The starting design is an antibody Fv that lies across a helical surface of its target, 3-demethoxyubiquinol 3-hydroxylase. Every structure and binding effect described here comes from computation, not experiment.

Target: MLDKTHIHNIIRVDHAGEYGAKRIYEGQIDFIKNPAMKMQIKEMLEHELEHLEYFENKIKTDHIRPTILLPFWHVAGYGLGAVTALLGDKMAMACTAAVETVIESHYQKQLDELAEGELKNSITKFQADEAHHKEIAIEEKALEAPLYGVFAKLIKTGSKTAIWLSERF

Starting design: VH: EVQLVESGGGLVQPGGSLRLSCAASGFTISDYRMSWVRQAPGKGLEWVATIMRRGGLIYYLDSVKGRFTISRDSSKNTLYLQMNSLRAEDTAVYYCAPDDRYYFAYWGQGTLVTVSS VL: DIQMTQSPSSLSASVGDRVTITCKASQNIYRRLAWYQQKPGKAPKTLIYLSSLLYTGVPSRFSGSGSGTDFTLTISSLQPEDFATYFCLQNNRSPLTFGQGTKVEIK

Co-folded model of the target and the binder:
């Protein structure tokens, strides 16, 4: 059974992750030129906004401190989204696939330790949404992005570092 | 308690128009992705249209694109389907449902639209 | 667009029988498939989502399996209330598409 402090840390880091994903998609939307791709990214953003709303309500209701790193994720997420969208549809989708892979794996670790209940049920659905964003990104040729292997590794490493920092601060 | 009540169906001639309404209670319709699904008598189910949560994204079945318009009125908590240039193939029971991205968990009772000379 | 093909289109079975219904997608839909049950004059009811997860309140005699393009709904021991039409739905990509349905009739 997880204690209250551990549950608060889970909600804090998940809030940070959903906020970062929101900012990535916002940056992509502002610079992606393909109208069909823009619509797809807007749909993904709506899903992230639903997840973010859930964690924001938990923070408010349970009096949980949000991460002090939110201002950094606010800028960094948008920058990553904007830059990858300027590099083209495949690069934007490679960013999405890499980030969503890390988030999906992170949620799985939490689900393995959470007791049955409302929080676990919610995170299960959120994880399925993140997996779907990854699946869509791969279908939209994320793996064909220039230097995909190196690029994906950099994004995954950055995302894991962001999660690690948000867990602590 | 969640309730969805479709109305506005009826008999109409080809080329005519109808507006279907789906009145929701127990939840705020603008907070959810909403869909129309239809079923011709004795036939299978066919997705028709979806409006996303904030109203920025709308998707249509190709055969109804340009003829049907999905919309909602947040002040009345009601989803609409404006159907113009109706054809015999549009004859069906029309259901509205919140779309969870995994399934349609709750369906209304449906409203019958018959397009016949 | 993703086409969903169900088989069989109808079957006759007795109470207690094991019933298997299949659904085939024209392209990879991962596990993004739901199963519905519909009785005449009624709206569909959700049985299974994400290929294999039981919806709340659905009896454990219903099970789903599959990924990619081939999916199966199984009723382990058919009950009198299970005589209905069954549909699969892919919800991987728009347009959302249903299988044509499988009618399960009393023998």
């Amino acid at each position: 059974m997880l204690d209250k402090t551990h549950i608060h840390n889970i909600i804090r880091v998940d809030h940070a992750g959903e906020y970062g994903a929101k900012r990535i998609y916002e940056g992509q939307i502002d610079f992606i030129k393909n109208p069909a791709m823009k619509m797809q990214i807007k749909e993904m953003l709506e899903h992230e906004l639903e997840h973010l709303e859930y964690f924001e309500n938990k923070i408010k209701t349970d009096h949980i401190r949000p991460t002090i790193l939110l201002p950094f994720w606010h800028v960094a997420g948008y920058g990553l989204g904007a830059v990858t969208a300027l590099l083209g549809d495949k690069m934007a989708m490679a960013c999405t696939a890499a980030v969503e892979t890390v988030i999906e794996s992170h949620y799985q670790k939490q689900l393995d330790e959470l007791a049955e209940g409302e929080l676990k049920n919610s995170i299960t659905k959120f994880q399925a949404d993140e997996a779907h964003h990854k699946e869509i990104a791969i279908e939209e040729k994320a793996l064909e992005a220039p230097l995909y292997g190196v690029f994906a590794k950099l994004i995954k490493t950055g995302s894991k570092t962001a999660i690690w920092l948000s867990e602590r601060f | 308690e969640v309730q969805l009540v479709e109305s506005g169906g009826g008999l109409v001639q080809p080329g005519g128009s109808l507006r279907l309404s789906c009145a929701a209670s127990g939840f705020t319709i603008s907070d959810y992705r909403m869909s129309w699904v239809r079923q011709a008598p004795g036939k299978g189910l066919e997705w028709v249209a979806t409006i996303m949560r904030r109203g920025g994204l709308i998707y249509y079945l190709d055969s109804v694109k340009g003829r049907f318009t999905i919309s909602r009125d947040s002040s009345k908590n009601t989803l609409y389907l404006q159907m113009n240039s109706l054809r015999a193939e549009d004859t069906a029971v029309y259901y509205c449902a919140p779309d969870d991205r995994y399934y349609f968990a709750y369906w209304g009772q449906g409203t019958l639209v018959t397009v016949s000379s | 667009d993703i086409q969903m093909t169900q088989s069989p289109s109808s079957l006759s079975a007795s109470v207690g029988d094991r019933v298997t219904i299949t659904c085939k997608a024209s392209q990879n839909i991962y596990r993004r498939l739901a199963w519905y049950q519909q009785k005449p004059g009624k709206a569909p009811k959700t049985l299974i989502y994400l290929s294999s997860l039981l919806y709340t309140g659905v009896p454990s005699r219903f099970s789903g399996s599959g990924s990619g393009t081939d999916f199966t709904l199984t009723i382990s021991s058919l009950q009198p209330e299970d005589f209905a039409t069954y549909f699969c739905l892919q919800n991987n990509r728009s347009p959302l598409t249903f299988g044509q349905g499988t009618k399960v009739e009393i023998k």

Binder residues are marked HC (heavy chain) or LC (light chain), and unmarked residues belong to the target. Numbering is sequential along each chain.

CDR-H1 and CDR-H2 face an acidic stretch containing E43, E46, E50 and E53. CDR-H3 reaches H47, K125 and D129, while the light chain covers A128 through E140. Each design is compared with the parent sequence, the best one so far.

## Design 1: HC L57F

Briefly: what is HC L57F predicted to do to binding?

Result: It impairs it. In CDR-H2, HC L57 rests against M39, K42 and E43, whereas phenylalanine finds no lasting contact. The hydrogen bond from HC Y59 to E43 also disappears. The rigid ring may fit poorly where leucine nestles. The parent sequence stays.

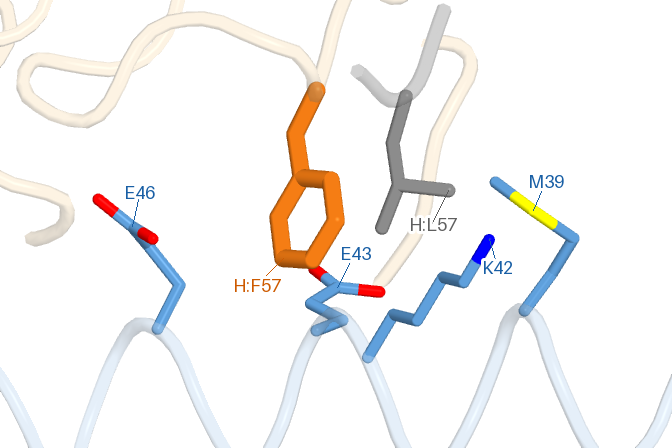
HC L57F near M39, K42, E43 and E46, with the old side chain gray, the new one orange and target residues blue. Dashes in these pictures mark polar contacts in a single prediction; the text follows the consensus of the predictions, so the two can differ.

## Design 2: HC R101Y

Is HC R101Y predicted to improve on the parent sequence?

Result: No, it is a large step backward and is dropped. HC R101, in CDR-H3, lies against H47 and forms salt bridges with E50 and D129. With tyrosine, the binder cannot be placed reliably, so its new contacts are unknown. A broad ring may not suit this polar spot between helices.

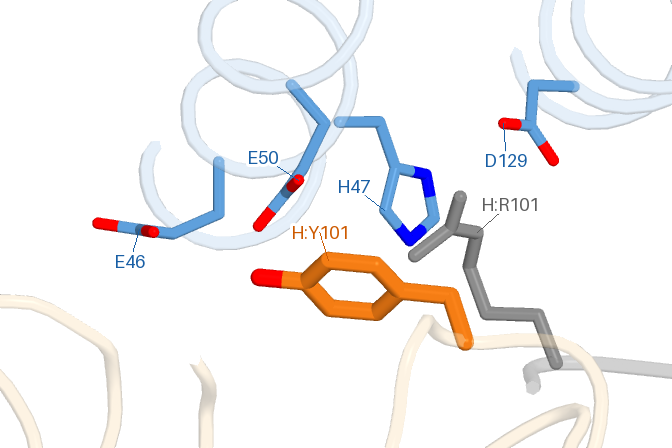
HC R101Y beside E46, H47, E50 and D129.

## Design 3: LC R32N and LC L50I

Is the variant with LC R32N and LC L50I expected to bind more strongly than the parent sequence, or more weakly?

Result: More weakly, so neither replacement is kept. LC R32, in CDR-L1, hydrogen-bonds to the A128 backbone, lies against H132 and pairs with E135. The shorter asparagine reaches only A128. In CDR-L2, LC I50 adds T124 and K125 to leucine's contact with A128, but the binder shifts and HC R53 lets go of E50. Lost reach at LC 32 is a plausible cause, though either replacement could be responsible.

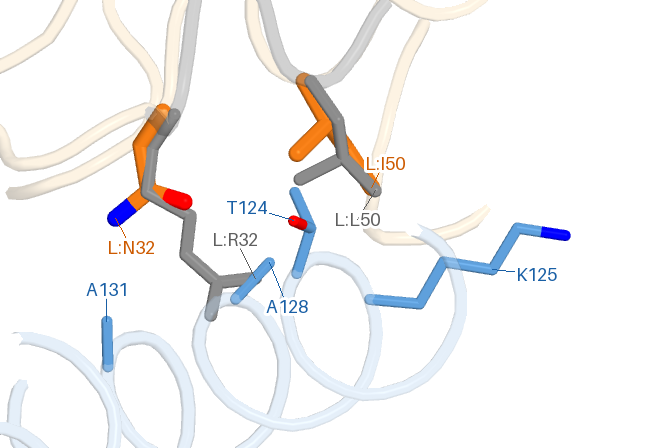
LC R32N and LC L50I near T124, K125 and A128, with the old binder superimposed on the new pose.

## Design 4: HC R101N and LC N91L

Is HC R101N with LC N91L worth pursuing?

Result: Not for binding, which is predicted to be about unchanged. Asparagine at HC 101 gives up the salt bridges but stays against H47 and hydrogen-bonds to it and D129. In CDR-L3, LC N91 only grazes H132, and leucine makes no lasting contact. A small polar group thus seems able to stand in for arginine at HC 101, at least in this pairing. The parent sequence stays.

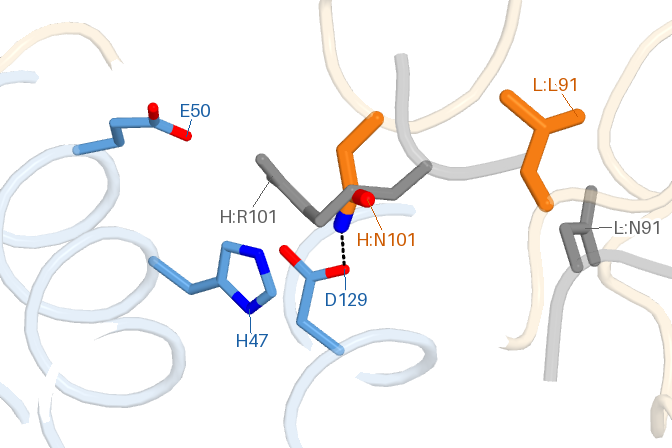
HC R101N and LC N91L, shown with H47, E50 and D129.

## Design 5: LC Y30S and LC R32Y

Can I order LC Y30S with LC R32Y without worrying about losing binding?

Result: Yes, predicted binding holds steady, though the pair is not adopted. Serine gives up LC Y30's packing against E135 and E139 and its hydrogen bond to E139. Meanwhile, LC Y32 loses the E135 salt bridge but covers A128 and H132 and hydrogen-bonds to D129. Gains at one CDR-L1 position may offset losses at the other.

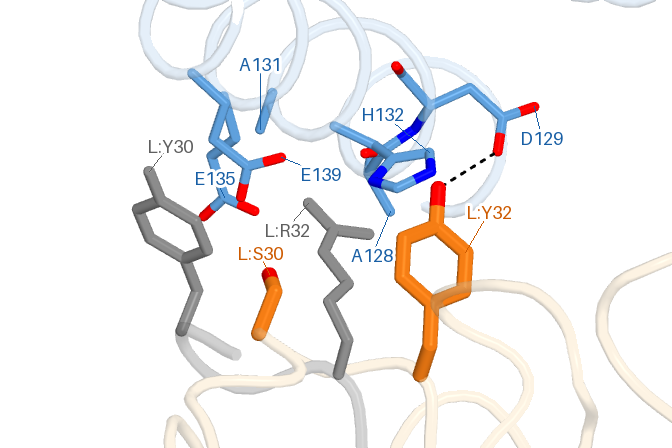
LC R32Y and LC Y30S near A128, D129, H132, E135 and E139.

## Design 6: HC Y102K and HC Y103A

Briefly: what do HC Y102K and HC Y103A do to predicted binding?

Result: They have little effect, and the parent sequence stays. In CDR-H3, HC Y102 packs against K125 and A128 and hydrogen-bonds to D129, while HC Y103 hydrogen-bonds to K125. Neither new side chain holds a contact. These losses do not explain the tie, but the binder adopts a different pose, so the tyrosines may still matter in the original one.

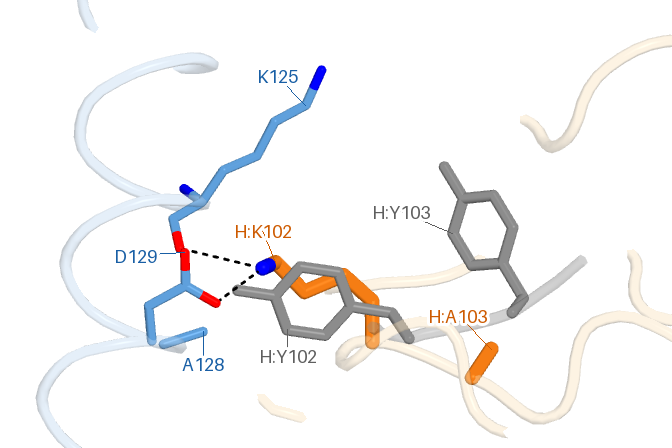
HC Y102K and HC Y103A, shown with K125, A128 and D129.

## Design 7: HC G55L

Would you expect HC G55L to bind better than the parent sequence?

Result: Yes, it is a predicted improvement and enters the parent sequence. Glycine at this CDR-H2 position has no stable contact. Leucine settles against K42, L45 and E46, and its backbone hydrogen-bonds to E46. HC R54 also gains contact with L49, although HC R53 loses E50. The likely benefit is burial of nonpolar surface, which even lysine and glutamate offer along their carbon stems.

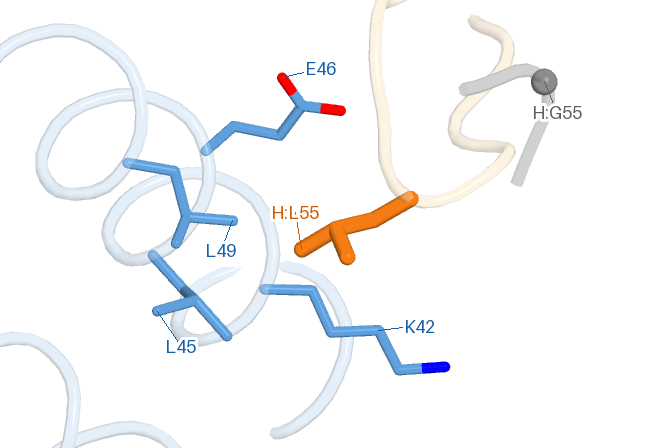
HC G55L near K42, L45, E46 and L49, with the old binder superimposed on the new pose.

## Design 8: HC R54H

Which better describes the prediction for HC R54H: a stronger binder than the parent sequence, or a weaker one?

Result: Neither; it is about equivalent and is not adopted here. Histidine keeps this CDR-H2 position's backbone hydrogen bond to E46 and its packing against E46 and L49. It trades the E53 salt bridge for contact with E50, apparently an even exchange.

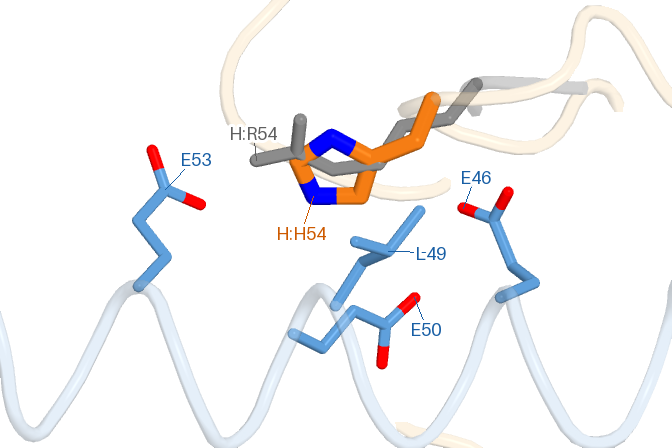
HC R54H beside E46, L49, E50 and E53.

## Design 9: HC Y102T and LC Y30R

Is HC Y102T with LC Y30R worth pursuing?

Result: No, it is predicted to bind far worse and is dropped. Threonine loses HC Y102's hold on K125 and D129, perhaps because it is too short. LC R30 still touches E135, but loses tyrosine's hydrogen bond to E139 and forms no salt bridge despite the nearby acids. Both positions lost contacts in earlier ties, so neither can take the blame with certainty.

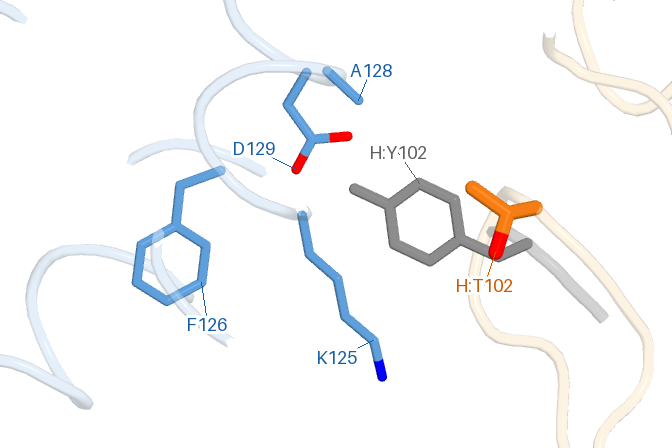
HC Y102T near K125, F126, A128 and D129.

## Design 10: HC I58N and LC Y49R

Can I order HC I58N with LC Y49R without risking binding?

Result: No, predicted binding drops sharply, and the parent sequence stays. HC I58, in CDR-H2, only brushes M39, while the framework residue LC Y49 now rests against K125. Neither replacement keeps a contact, and the hydrogen bond from LC Y30 to E139 also goes. Arginine may be unwelcome near the positive K125, or losing isoleucine may unsettle CDR-H2.

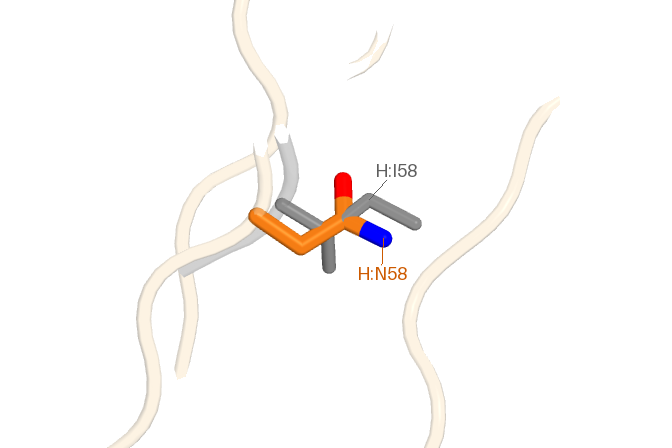
HC I58N, with no target residue close enough to be drawn.

## Design 11: HC G56L and LC R93S

Briefly: how do HC G56L and LC R93S affect predicted binding?

Result: They greatly impair it, and both are dropped. HC G56, in CDR-H2, barely meets E46, and leucine gains no contact there. In CDR-L3, serine removes LC R93's salt bridges with E139 and E140. Losing those charge pairs could explain the fall, but so could replacing a glycine that may help the loop turn.

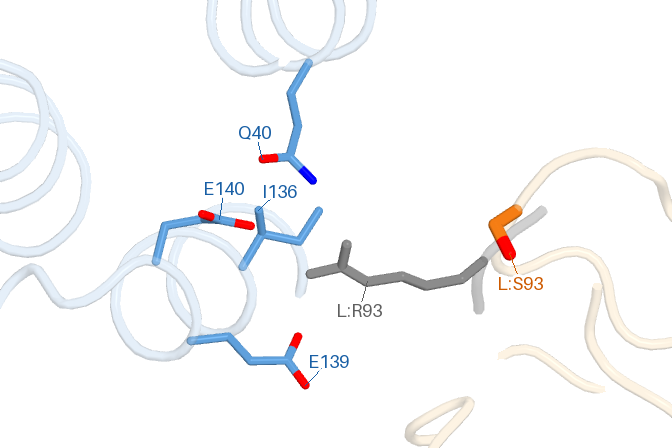
LC R93S near Q40, I136, E139 and E140.

## Design 12: HC R54H and HC Y102H

Is HC R54H with HC Y102H predicted to be an improvement on the parent sequence?

Result: Yes, and both are carried forward. HC H54 packs against E46, L49 and E50, and replaces the E53 salt bridge with a hydrogen bond. HC H102 reproduces tyrosine's packing against K125 and its hydrogen bonds to D129 and the K125 backbone. Since HC R54H alone was neutral, the gain seems to need HC Y102H, by itself or in combination. The similar contacts leave the reason unclear.

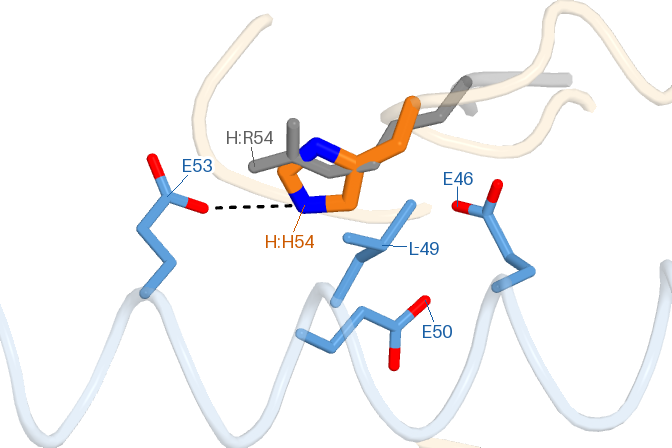
HC R54H among E46, L49, E50 and E53.

## Design 13: HC R33Y and LC R32F

Is the variant with HC R33Y and LC R32F modelled as a stronger binder or a weaker one?

Result: A stronger binder, so both join the parent sequence. In CDR-H1, HC R33 no longer has its original salt bridge with E43 and merely rests against E50. Tyrosine covers both E46 and E50. LC F32 gives up arginine's polar bonds but packs against A128 and H132, and HC R53 regains its E50 salt bridge. Flat rings may cover these helical surfaces better, although the two replacements' contributions cannot be separated.

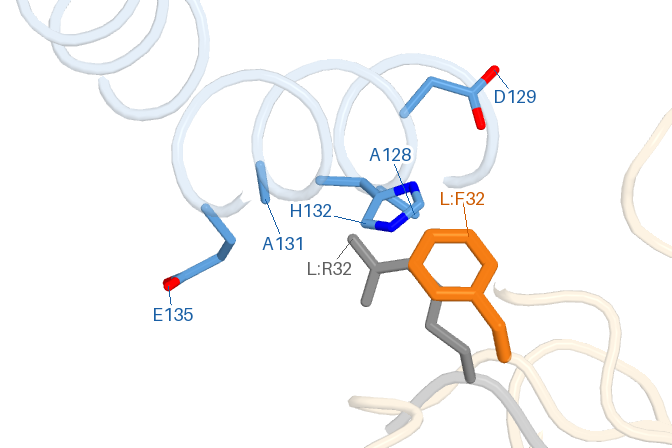
LC R32F near A128, D129, H132 and E135.

## Design 14: LC R31K

Is LC R31K worth pursuing?

Result: Not for binding; the prediction is essentially unchanged. Neither arginine nor lysine holds a target contact from this CDR-L1 position, and the charge is conserved. The parent sequence stays.

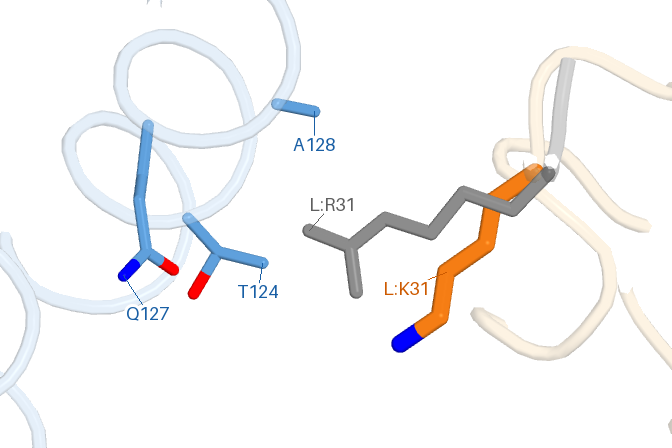
LC R31K, shown with T124, Q127 and A128.

## What the predictions favor

The best design is Design 13, which carries HC R33Y, HC R54H, HC G55L, HC Y102H and LC R32F. It has a confidently modelled interface and is predicted to bind far better than the starting design.

Final design: VH: EVQLVESGGGLVQPGGSLRLSCAASGFTISDYYMSWVRQAPGKGLEWVATIMRHLGLIYYLDSVKGRFTISRDSSKNTLYLQMNSLRAEDTAVYYCAPDDRHYFAYWGQGTLVTVSS VL: DIQMTQSPSSLSASVGDRVTITCKASQNIYRFLAWYQQKPGKAPKTLIYLSSLLYTGVPSRFSGSGSGTDFTLTISSLQPEDFATYFCLQNNRSPLTFGQGTKVEIK

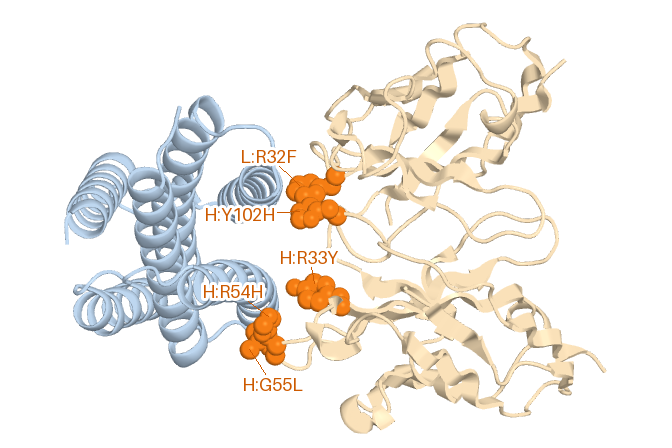
The final complex, with the target pale blue, the binder pale orange and the changed side chains as orange spheres.

Along the helix from K42 to E53, the predictions favor close packing supported by a few polar bonds. Leucine suits HC 55, the only replacement to help on its own, and leucine is preferred to phenylalanine at HC 57. HC Y33 and HC H54 lay rings against E46 and E50, while HC R53 pairs with E50 and E53.

At the center, the favored design has HC D100 pairing with K125, a flexible or small polar side chain at HC 101 reaching H47 and D129, and histidine at HC 102 linking K125 and D129. On the light chain, it has an aromatic ring at LC 32 over A128 and H132, LC Y49 against K125, and LC Y30 and LC R93 holding E139.

The predictions argue against large rings at HC 57 and HC 101. Shortening HC 102 to threonine, filling HC 56, removing LC R93's charge and changing HC I58 or LC Y49 also call for caution, though these were tried only in pairs. Despite the target's acidic surface, the favored design has three fewer arginines than the start, so positive charge seems useful mainly where it can reach a partner.